# Substitutions in a nanobody designed against MreB

The target is rod shape-determining protein MreB from Alteromonadales.

Target sequence: MLKWIQKKFAPVLYVQIWEDKLKVTDIKTKQTYEDVPLLALQSTKSGKKVIAAIGKEANELTSPDIQVINPFSHPRLLFSDFHVGEKILQHAFSTFYKGKFLKLTPKTVIHPMEKTEGGLL

Starting nanobody, numbered sequentially along the chain: QVQLVESGGGLVQAGGSLRLSCAASGSIFSIGPEGWYRQAPGKQRELVAVILSDGWRDYADSVEGRSTISSDNAKNTVYLQLSSLKPEDTAVYYCNALILPSRDSGDDEDYWGQGTQVTVSS

In silico complex, binder last:
Amino acid sequence: MLKWIQKKFAPVLYVQIWEDKLKVTDIKTKQTYEDVPLLALQSTKSGKKVIAAIGKEANELTSPDIQVINPFSHPRLLFSDFHVGEKILQHAFSTFYKGKFLKLTPKTVIHPMEKTEGGLL
Amino acid sequence: QVQLVESGGGLVQAGGSLRLSCAASGSIFSIGPEGWYRQAPGKQRELVAVILSDGWRDYADSVEGRSTISSDNAKNTVYLQLSSLKPEDTAVYYCNALILPSRDSGDDEDYWGQGTQVTVSS
């Protein structure tokens, strides 16, 4: 990847994390993504797990083979489940590449909104 | 409520310099990304410079090498130093910041200043 293409065209994303809200703002365009940080995993008979929904749609799934996870809900840790947290962030970031041929790695700054005063998360 | 107030605009000869200031006042719990935008007559508002909370900075191509954005968090103030000014830099300059007014606000908002006129004569 040419460095000037990365600098000129890659999005710059400001990521705000609450226990019950994820907001991502592209600071160049002011486009925003905002949703609840939920991921629904569905277990198959083979034991394989697949993502069934992300965001508020995950709250609408009520089945014994579906587990809904909020990776930001731990009172002391920013990510109680790093893999799920990463998947939720990747989903949010993907909304900023709609219609684009190249998916350049974004510059991101993450701001934990509820666990920053007085100590580490 | 939170207010952003720009200052430092004015009339300047081509090749000159200006330093724009944007002071935030009011109830402020946290300040996120800060930036300067400009709008020339008959044109859309465009980004000039942005600074993030980690100190990362970026500039529009039209001002890169001729501008510096900086912040003074103790004063809730962001600055834009413009040098080697050209007539095409003539515009109203607006500051912008994502500000959370209180811990209990629930969401931050984009705040914009009223704008300060910069006019560069040839």
């Amino acid at each position: 990847m040419l460095k000037w293409i990365q600098k000129k065209f890659a999005p710059v994303l400001y990521v705000q994390i609450w226990e019950d809200k994820l907001k991502v703002t592209d600071i160049k365009t002011k486009q925003t993504y905002e949703d609840v940080p939920l991921l629904a995993l569905q277990s198959t008979k083979s034991g394989k797990k697949v993502i069934a929904a992300i965001g508020k749609e995950a709250n609408e799934l009520t089945s014994p083979d579906i587990q809904v996870i909020n990776p930001f809900s731990h009172p002391r840790l920013l990510f109680s489940d790093f893999h799920v947290g990463e998947k939720i962030l990747q989903h949010a970031f993907s909304t900023f590449y709609k219609g684009k041929f190249l998916k350049l790695t974004p510059k991101t700054v993450i701001h934990p909104m509820e666990k920053t005063e007085g100590g580490l998360l | 409520q939170v207010q952003l107030v720009e200052s430092g605009g004015g009339l300047v000869q081509a090749g000159g310099s200006l330093r724009l200031s944007c002071a935030a006042s009011g109830s402020i719990f946290s300040i996120g990304p800060e930036g300067w935008y400009r709008q020339a007559p008959g044109k859309q508002r465009e980004l000039v410079a942005v600074i993030l909370s980690d100190g990362w900075r970026d500039y529009a191509d039209s001002v890169e090498g001729r501008s510096t954005i900086s912040s003074d968090n103790a004063k809730n103030t962001v600055y834009l130093q413009l040098s080697s000014l050209k007539p095409e830099d003539t515009a109203v300059y607006y500051c912008n910041a994502l500000i959370l007014p209180s811990r209990d606000s629930g969401d931050d908002e984009d705040y914009w200043g009223q704008g300060t006129q910069v006019t560069v004569s040839s």

All structures and effects on binding described here are computed, reflecting a model's assessment of the interface rather than any measurement.

## The loops facing the target's lysines

The first mutant of the starting design, our initial baseline, has leucine in place of Phe29 and glutamate in place of Asp58, and is predicted to be neutral. Neither side chain at binder position 29 engages the target steadily. Glu58 keeps the salt bridge to target Lys28 and adds packing against Lys28 and Val12, but the binder's Trp56 and Asp110 lose some packing. The baseline stands.

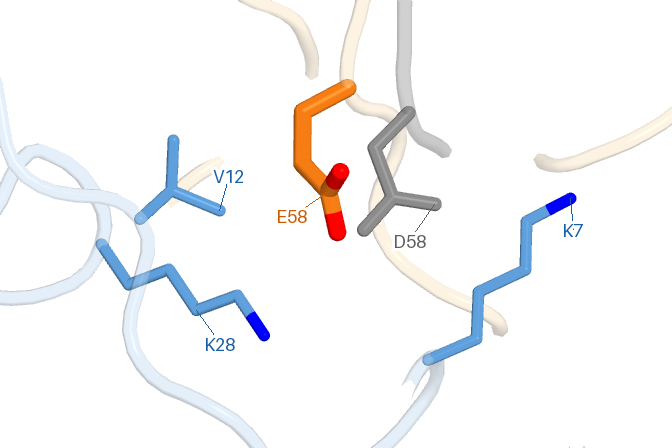
Glutamate in place of Asp58 near target Lys7, Val12 and Lys28, with the old side chain gray, the new one orange and target residues blue. Each close-up shows one of several predicted models, with close polar atoms joined by dashes; the text follows the consensus of the predictions, so the two can differ.

Aspartate in place of Gly32, with arginine in place of Asn96, is predicted to impair binding. Gly32 only grazes target Tyr14, whereas Asn96 hydrogen-bonds to target Lys30. An arginine could repel that lysine, but the mutant cannot be placed reliably, and either substitution might be responsible.

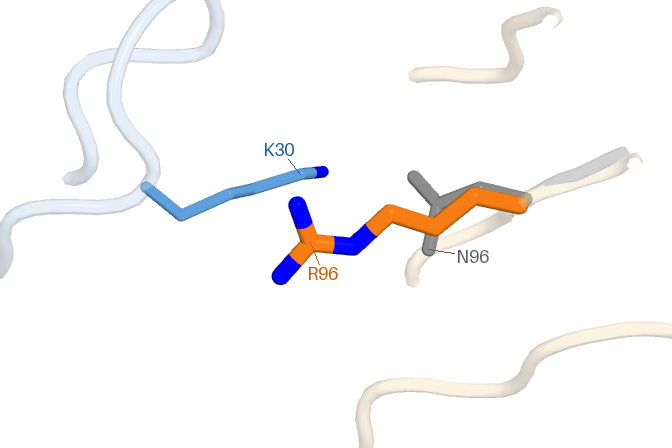
Arginine in place of Asn96 beside target Lys30, overlaid on the baseline pose.

Tyrosine in place of Asp107 ranks about level with the baseline and is not kept. The aspartate forms salt bridges with target Lys21 and Lys23 but lies near the like-charged Glu34. Removing the charge may sacrifice attraction and relieve repulsion together, although the mutant's pose is too uncertain to tell.

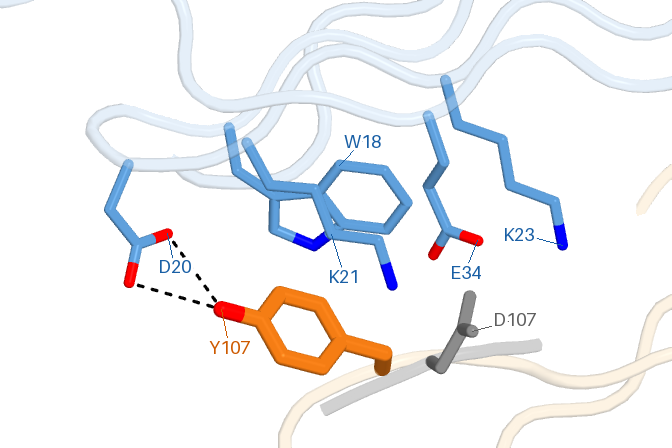
Tyrosine in place of Asp107, with target Lys21, Lys23 and Glu34.

With tryptophan in place of Gly106, the nanobody is predicted to bind more weakly. The glycine backbone hydrogen-bonds to target Lys21. A rigid aromatic ring may disturb this part of CDR3, but no dependable pose emerges to support the idea.

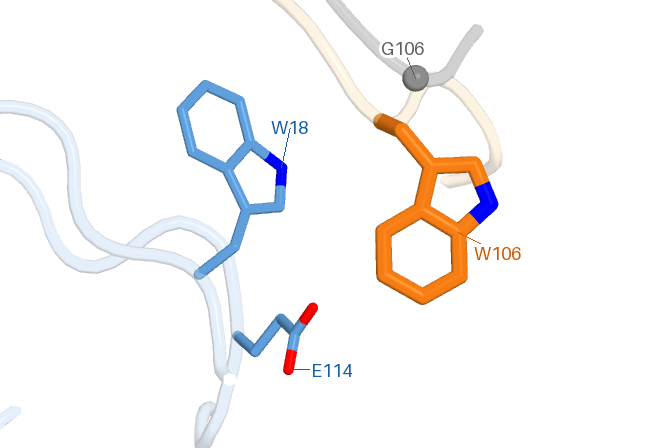
Tryptophan in place of Gly106, with target Trp18 and Glu114.

## The hydrophobic patch and the CDR3 contacts

Tryptophan in place of Leu52, together with arginine in place of Gly106, is predicted to boost binding greatly. Leu52 rests on target Ile27 and Val109, and the broader indole also covers Val12 and Tyr14, plausibly burying more of this nonpolar strand surface. Arg106 exchanges the backbone hydrogen bond to target Lys21 for one to Trp18 and forms a salt bridge with Asp20.

The pose shifts, bringing binder Leu47 onto target Ile27, while binder Asp58 replaces Asp54 as the partner of target Lys107. This comparison cannot divide the credit between the substitutions, and both enter the new baseline.

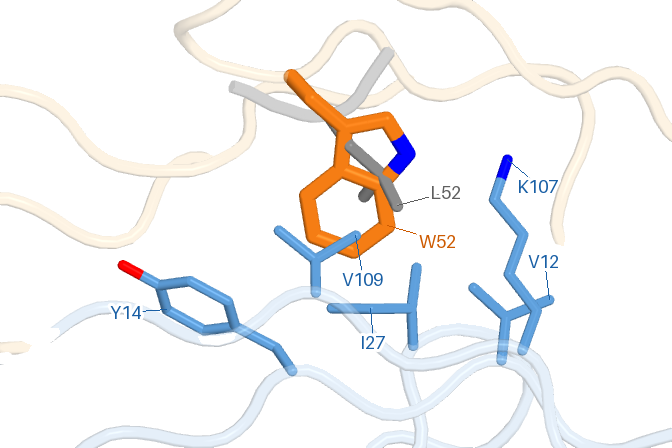
Tryptophan in place of Leu52 among target Val12, Tyr14, Ile27 and Val109.

Isoleucine in place of Trp52 ranks worse. It retains target Ile27 and Val109 but reaches neither Val12 nor Tyr14, and binder Leu47 leaves Ile27. Binder Trp56 picks up Val12, apparently without making up the loss. Because this substitution is made alone, it shows that the tryptophan matters to the prediction.

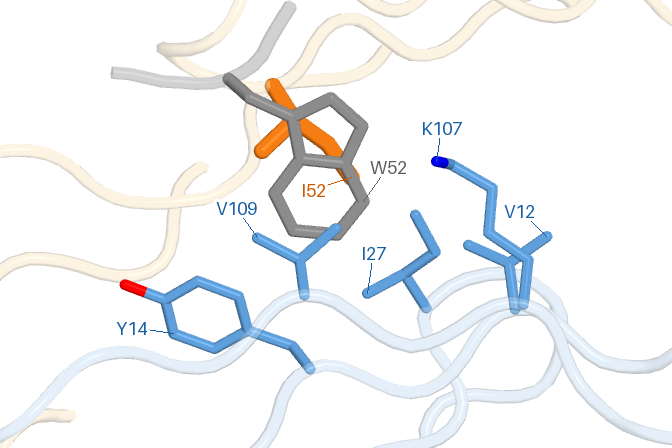
Isoleucine in place of Trp52, with target Val12, Tyr14, Ile27 and Val109.

Threonine in place of Trp52 is predicted to diminish binding sharply. This small, partly polar side chain packs only against target Val109. The order of tryptophan, isoleucine and threonine suggests that the position rewards broad hydrophobic coverage.

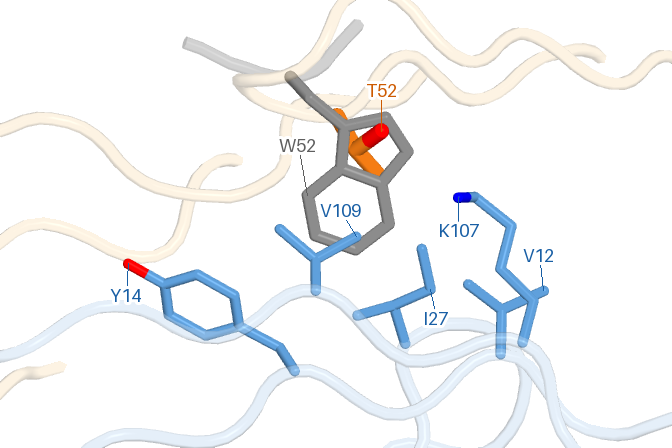
Threonine in place of Trp52, with target Val12, Tyr14, Ile27 and Val109.

Combining aspartate in place of Trp52 with tyrosine in place of Asp108 is predicted to be deleterious. Asp52 scarcely reaches target Val109, and a carboxylate is a poor match for a nonpolar patch. Tyr108 gives up the salt bridge to target Lys23 but packs against Gln16, His111 and Met113 and hydrogen-bonds to Gln16 through its backbone. The pose also shifts, leaving binder Arg106 near the like-charged target Lys21. The tyrosine's new packing may soften the loss, but its effect is not isolated.

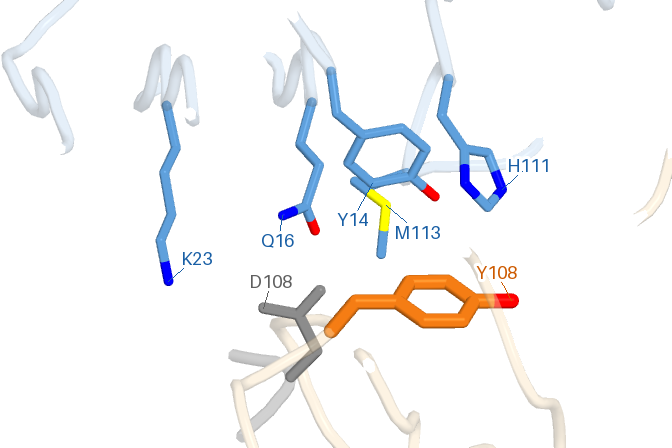
Tyrosine in place of Asp108, with target Gln16, Lys23, His111 and Met113.

A mutant with isoleucine in place of both Asn96 and Arg106 ranks far worse. Isoleucine side chains can supply neither the hydrogen bond to target Lys30 nor the salt bridge to target Asp20. These losses are a plausible cause, although the pose is unreliable and their shares are unknown. The baseline still carries just the Trp52 and Arg106 substitutions.

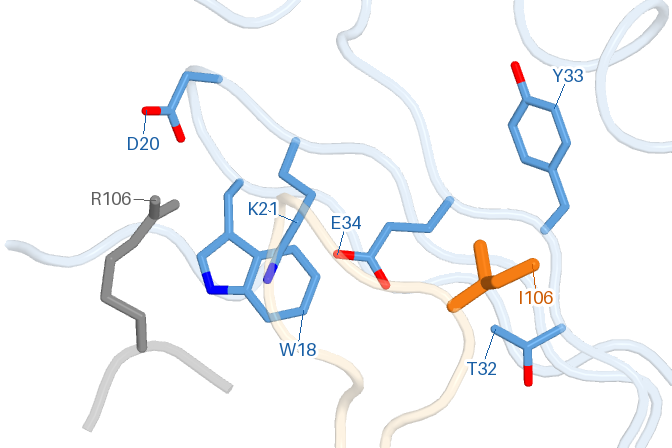
Isoleucine in place of Arg106, overlaid on the baseline pose near target Trp18, Asp20 and Lys21.

## CDR1 and CDR3 around target Tyr14 and Met113

Arginine in place of Ser30, with leucine in place of Pro33, is predicted to leave binding essentially unchanged. Ser30 has no steady partner, and the arginine merely brushes target Met113 and Thr116. Leu33 lies against target Tyr14, as the proline does. Neither is adopted from this mutant.

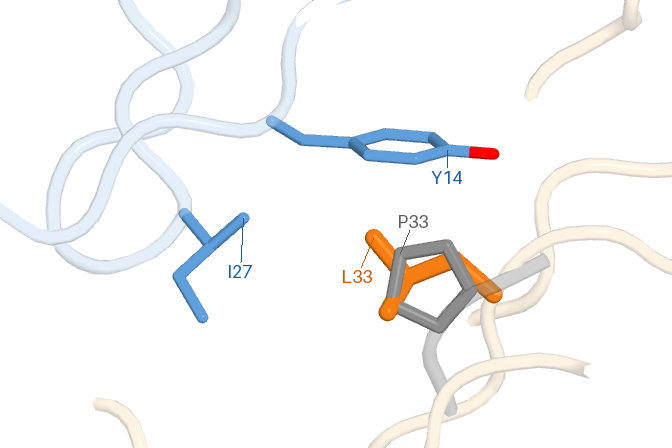
Leucine in place of Pro33, with target Tyr14 and Ile27.

Aspartate in place of Gly32, now on its own, is predicted to improve binding and joins the baseline. The aspartate only skims target Tyr14 and His111, so its direct contacts do little to explain the gain. Elsewhere, binder Asp61 gains packing on target Lys8 and binder Asp107 on target Trp18, while Trp52 loses target Val12. The result casts suspicion on Arg96 in the earlier pairing, though that mutant had a different background.

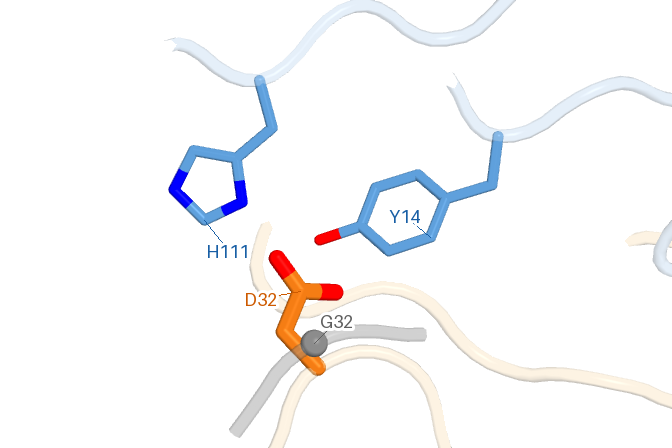
Aspartate in place of Gly32, with target Tyr14 and His111.

Leucine in place of Pro33, this time with glutamine in place of Leu100, is predicted to be beneficial, and both are carried forward. Leu33 preserves the packing on target Tyr14, and position 100 trades a glancing contact with target Lys115 for one with Met113. The clearer change is at target His111, which now packs against binder Trp52 and hydrogen-bonds to binder Asp54. The benefit may therefore be indirect, and it cannot be assigned to either substitution.

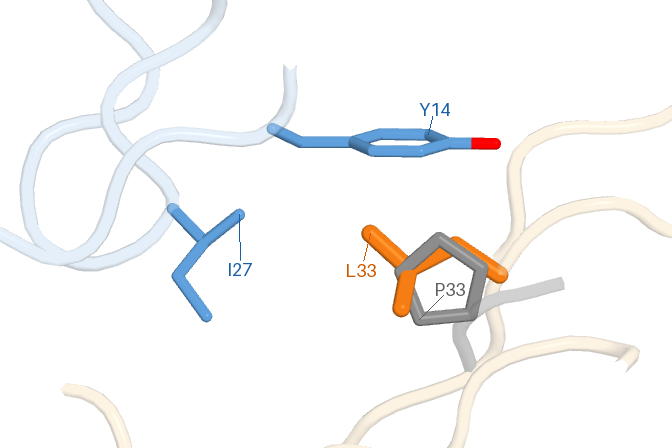
Leucine in place of Pro33 beside target Tyr14 and Ile27.

With tryptophan in place of both Gln100 and Asp108, the nanobody is predicted to bind much more weakly. Gln100 is peripheral, but Asp108 hydrogen-bonds to target Gln16 and pairs with Lys23. Loss of that charge or crowding by the rings could be responsible, and the model finds no convincing pose to distinguish them.

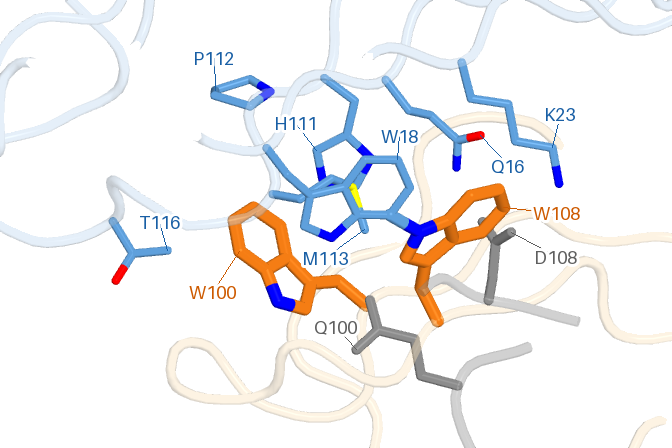
Tryptophans in place of Gln100 and Asp108, with target Gln16, Lys23, His111 and Met113.

Tyrosine in place of Leu33, with phenylalanine in place of Asp107, is predicted to impair binding severely. Tyr33 keeps target Tyr14, adds packing on Ile27 and hydrogen-bonds to Lys30. Phe107, however, has no lasting contact, forfeiting target Trp18, Lys21 and Lys23, and binder Trp52 and Asp54 lose target His111. Since tyrosine at 107 is neutral in the starting design, the lost charge need not be the whole explanation.

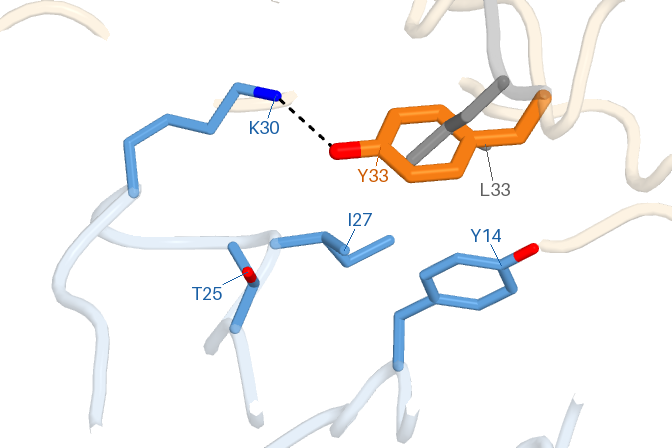
Tyrosine in place of Leu33, with target Tyr14, Ile27 and Lys30.

Tyrosine in place of Phe29, with serine in place of Gln100, ranks worse. Tyr29 gains a marginal contact with target Lys115, and Ser100 loses the marginal one with Met113. These changes explain little, though the loss of the hydrogen bond between binder Asp54 and target His111 may contribute.

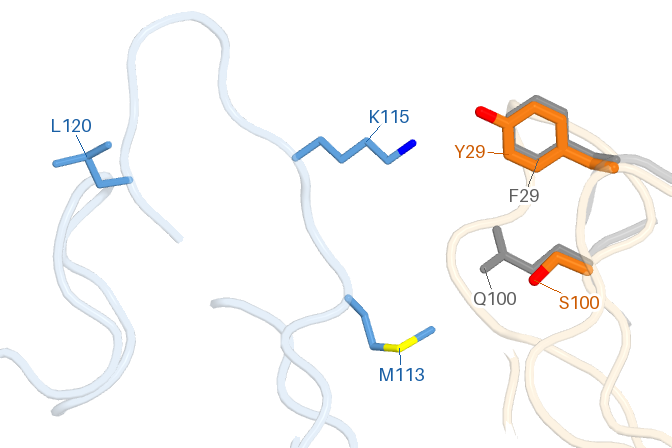
Tyrosine in place of Phe29 and serine in place of Gln100, with target Met113 and Lys115.

## The interface as a whole

The best design carries Asp32, Leu33, Trp52, Gln100 and Arg106. It ranks far better than the starting nanobody, and its interface is predicted with moderate confidence.

Final sequence: QVQLVESGGGLVQAGGSLRLSCAASGSIFSIDLEGWYRQAPGKQRELVAVIWSDGWRDYADSVEGRSTISSDNAKNTVYLQLSSLKPEDTAVYYCNALIQPSRDSRDDEDYWGQGTQVTVSS

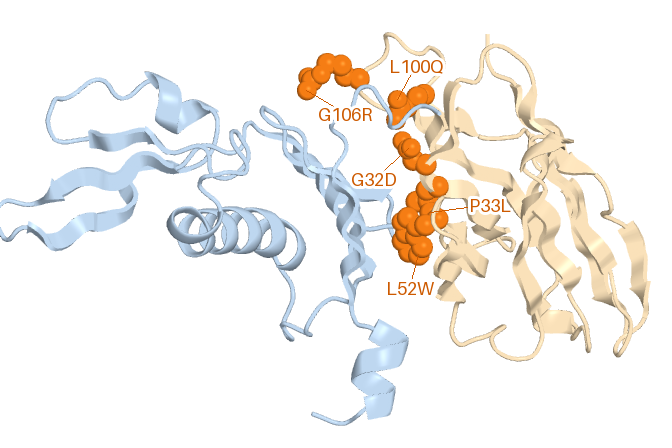
The final complex, with the target pale blue, the binder pale orange and side chains that differ from the start as orange spheres.

The predictions most clearly favor a large aromatic side chain at binder position 52, covering target Val12, Tyr14, Ile27, Val109 and His111. Binder Leu33, Leu47, Val50 and Leu98 add nonpolar packing around Tyr14 and Ile27.

Around this patch, the favored designs offer complementary polar groups, although their individual contributions are mostly untested. Binder Arg106 meets target Asp20 and Glu114, and binder Asp107 and Asp108 meet target Lys21 and Lys23. Binder Asn96 and Asp110 engage target Lys30, and binder Asp54 hydrogen-bonds to target His111. Aspartate at binder position 32 is also favored, despite little direct contact.

The predictions argue against smaller or polar residues at binder position 52 and against tryptophan at 106. More tentatively, because the evidence comes from paired substitutions, they discourage replacing Asn96 or exchanging the charged CDR3 residues of the improved designs for hydrophobic ones.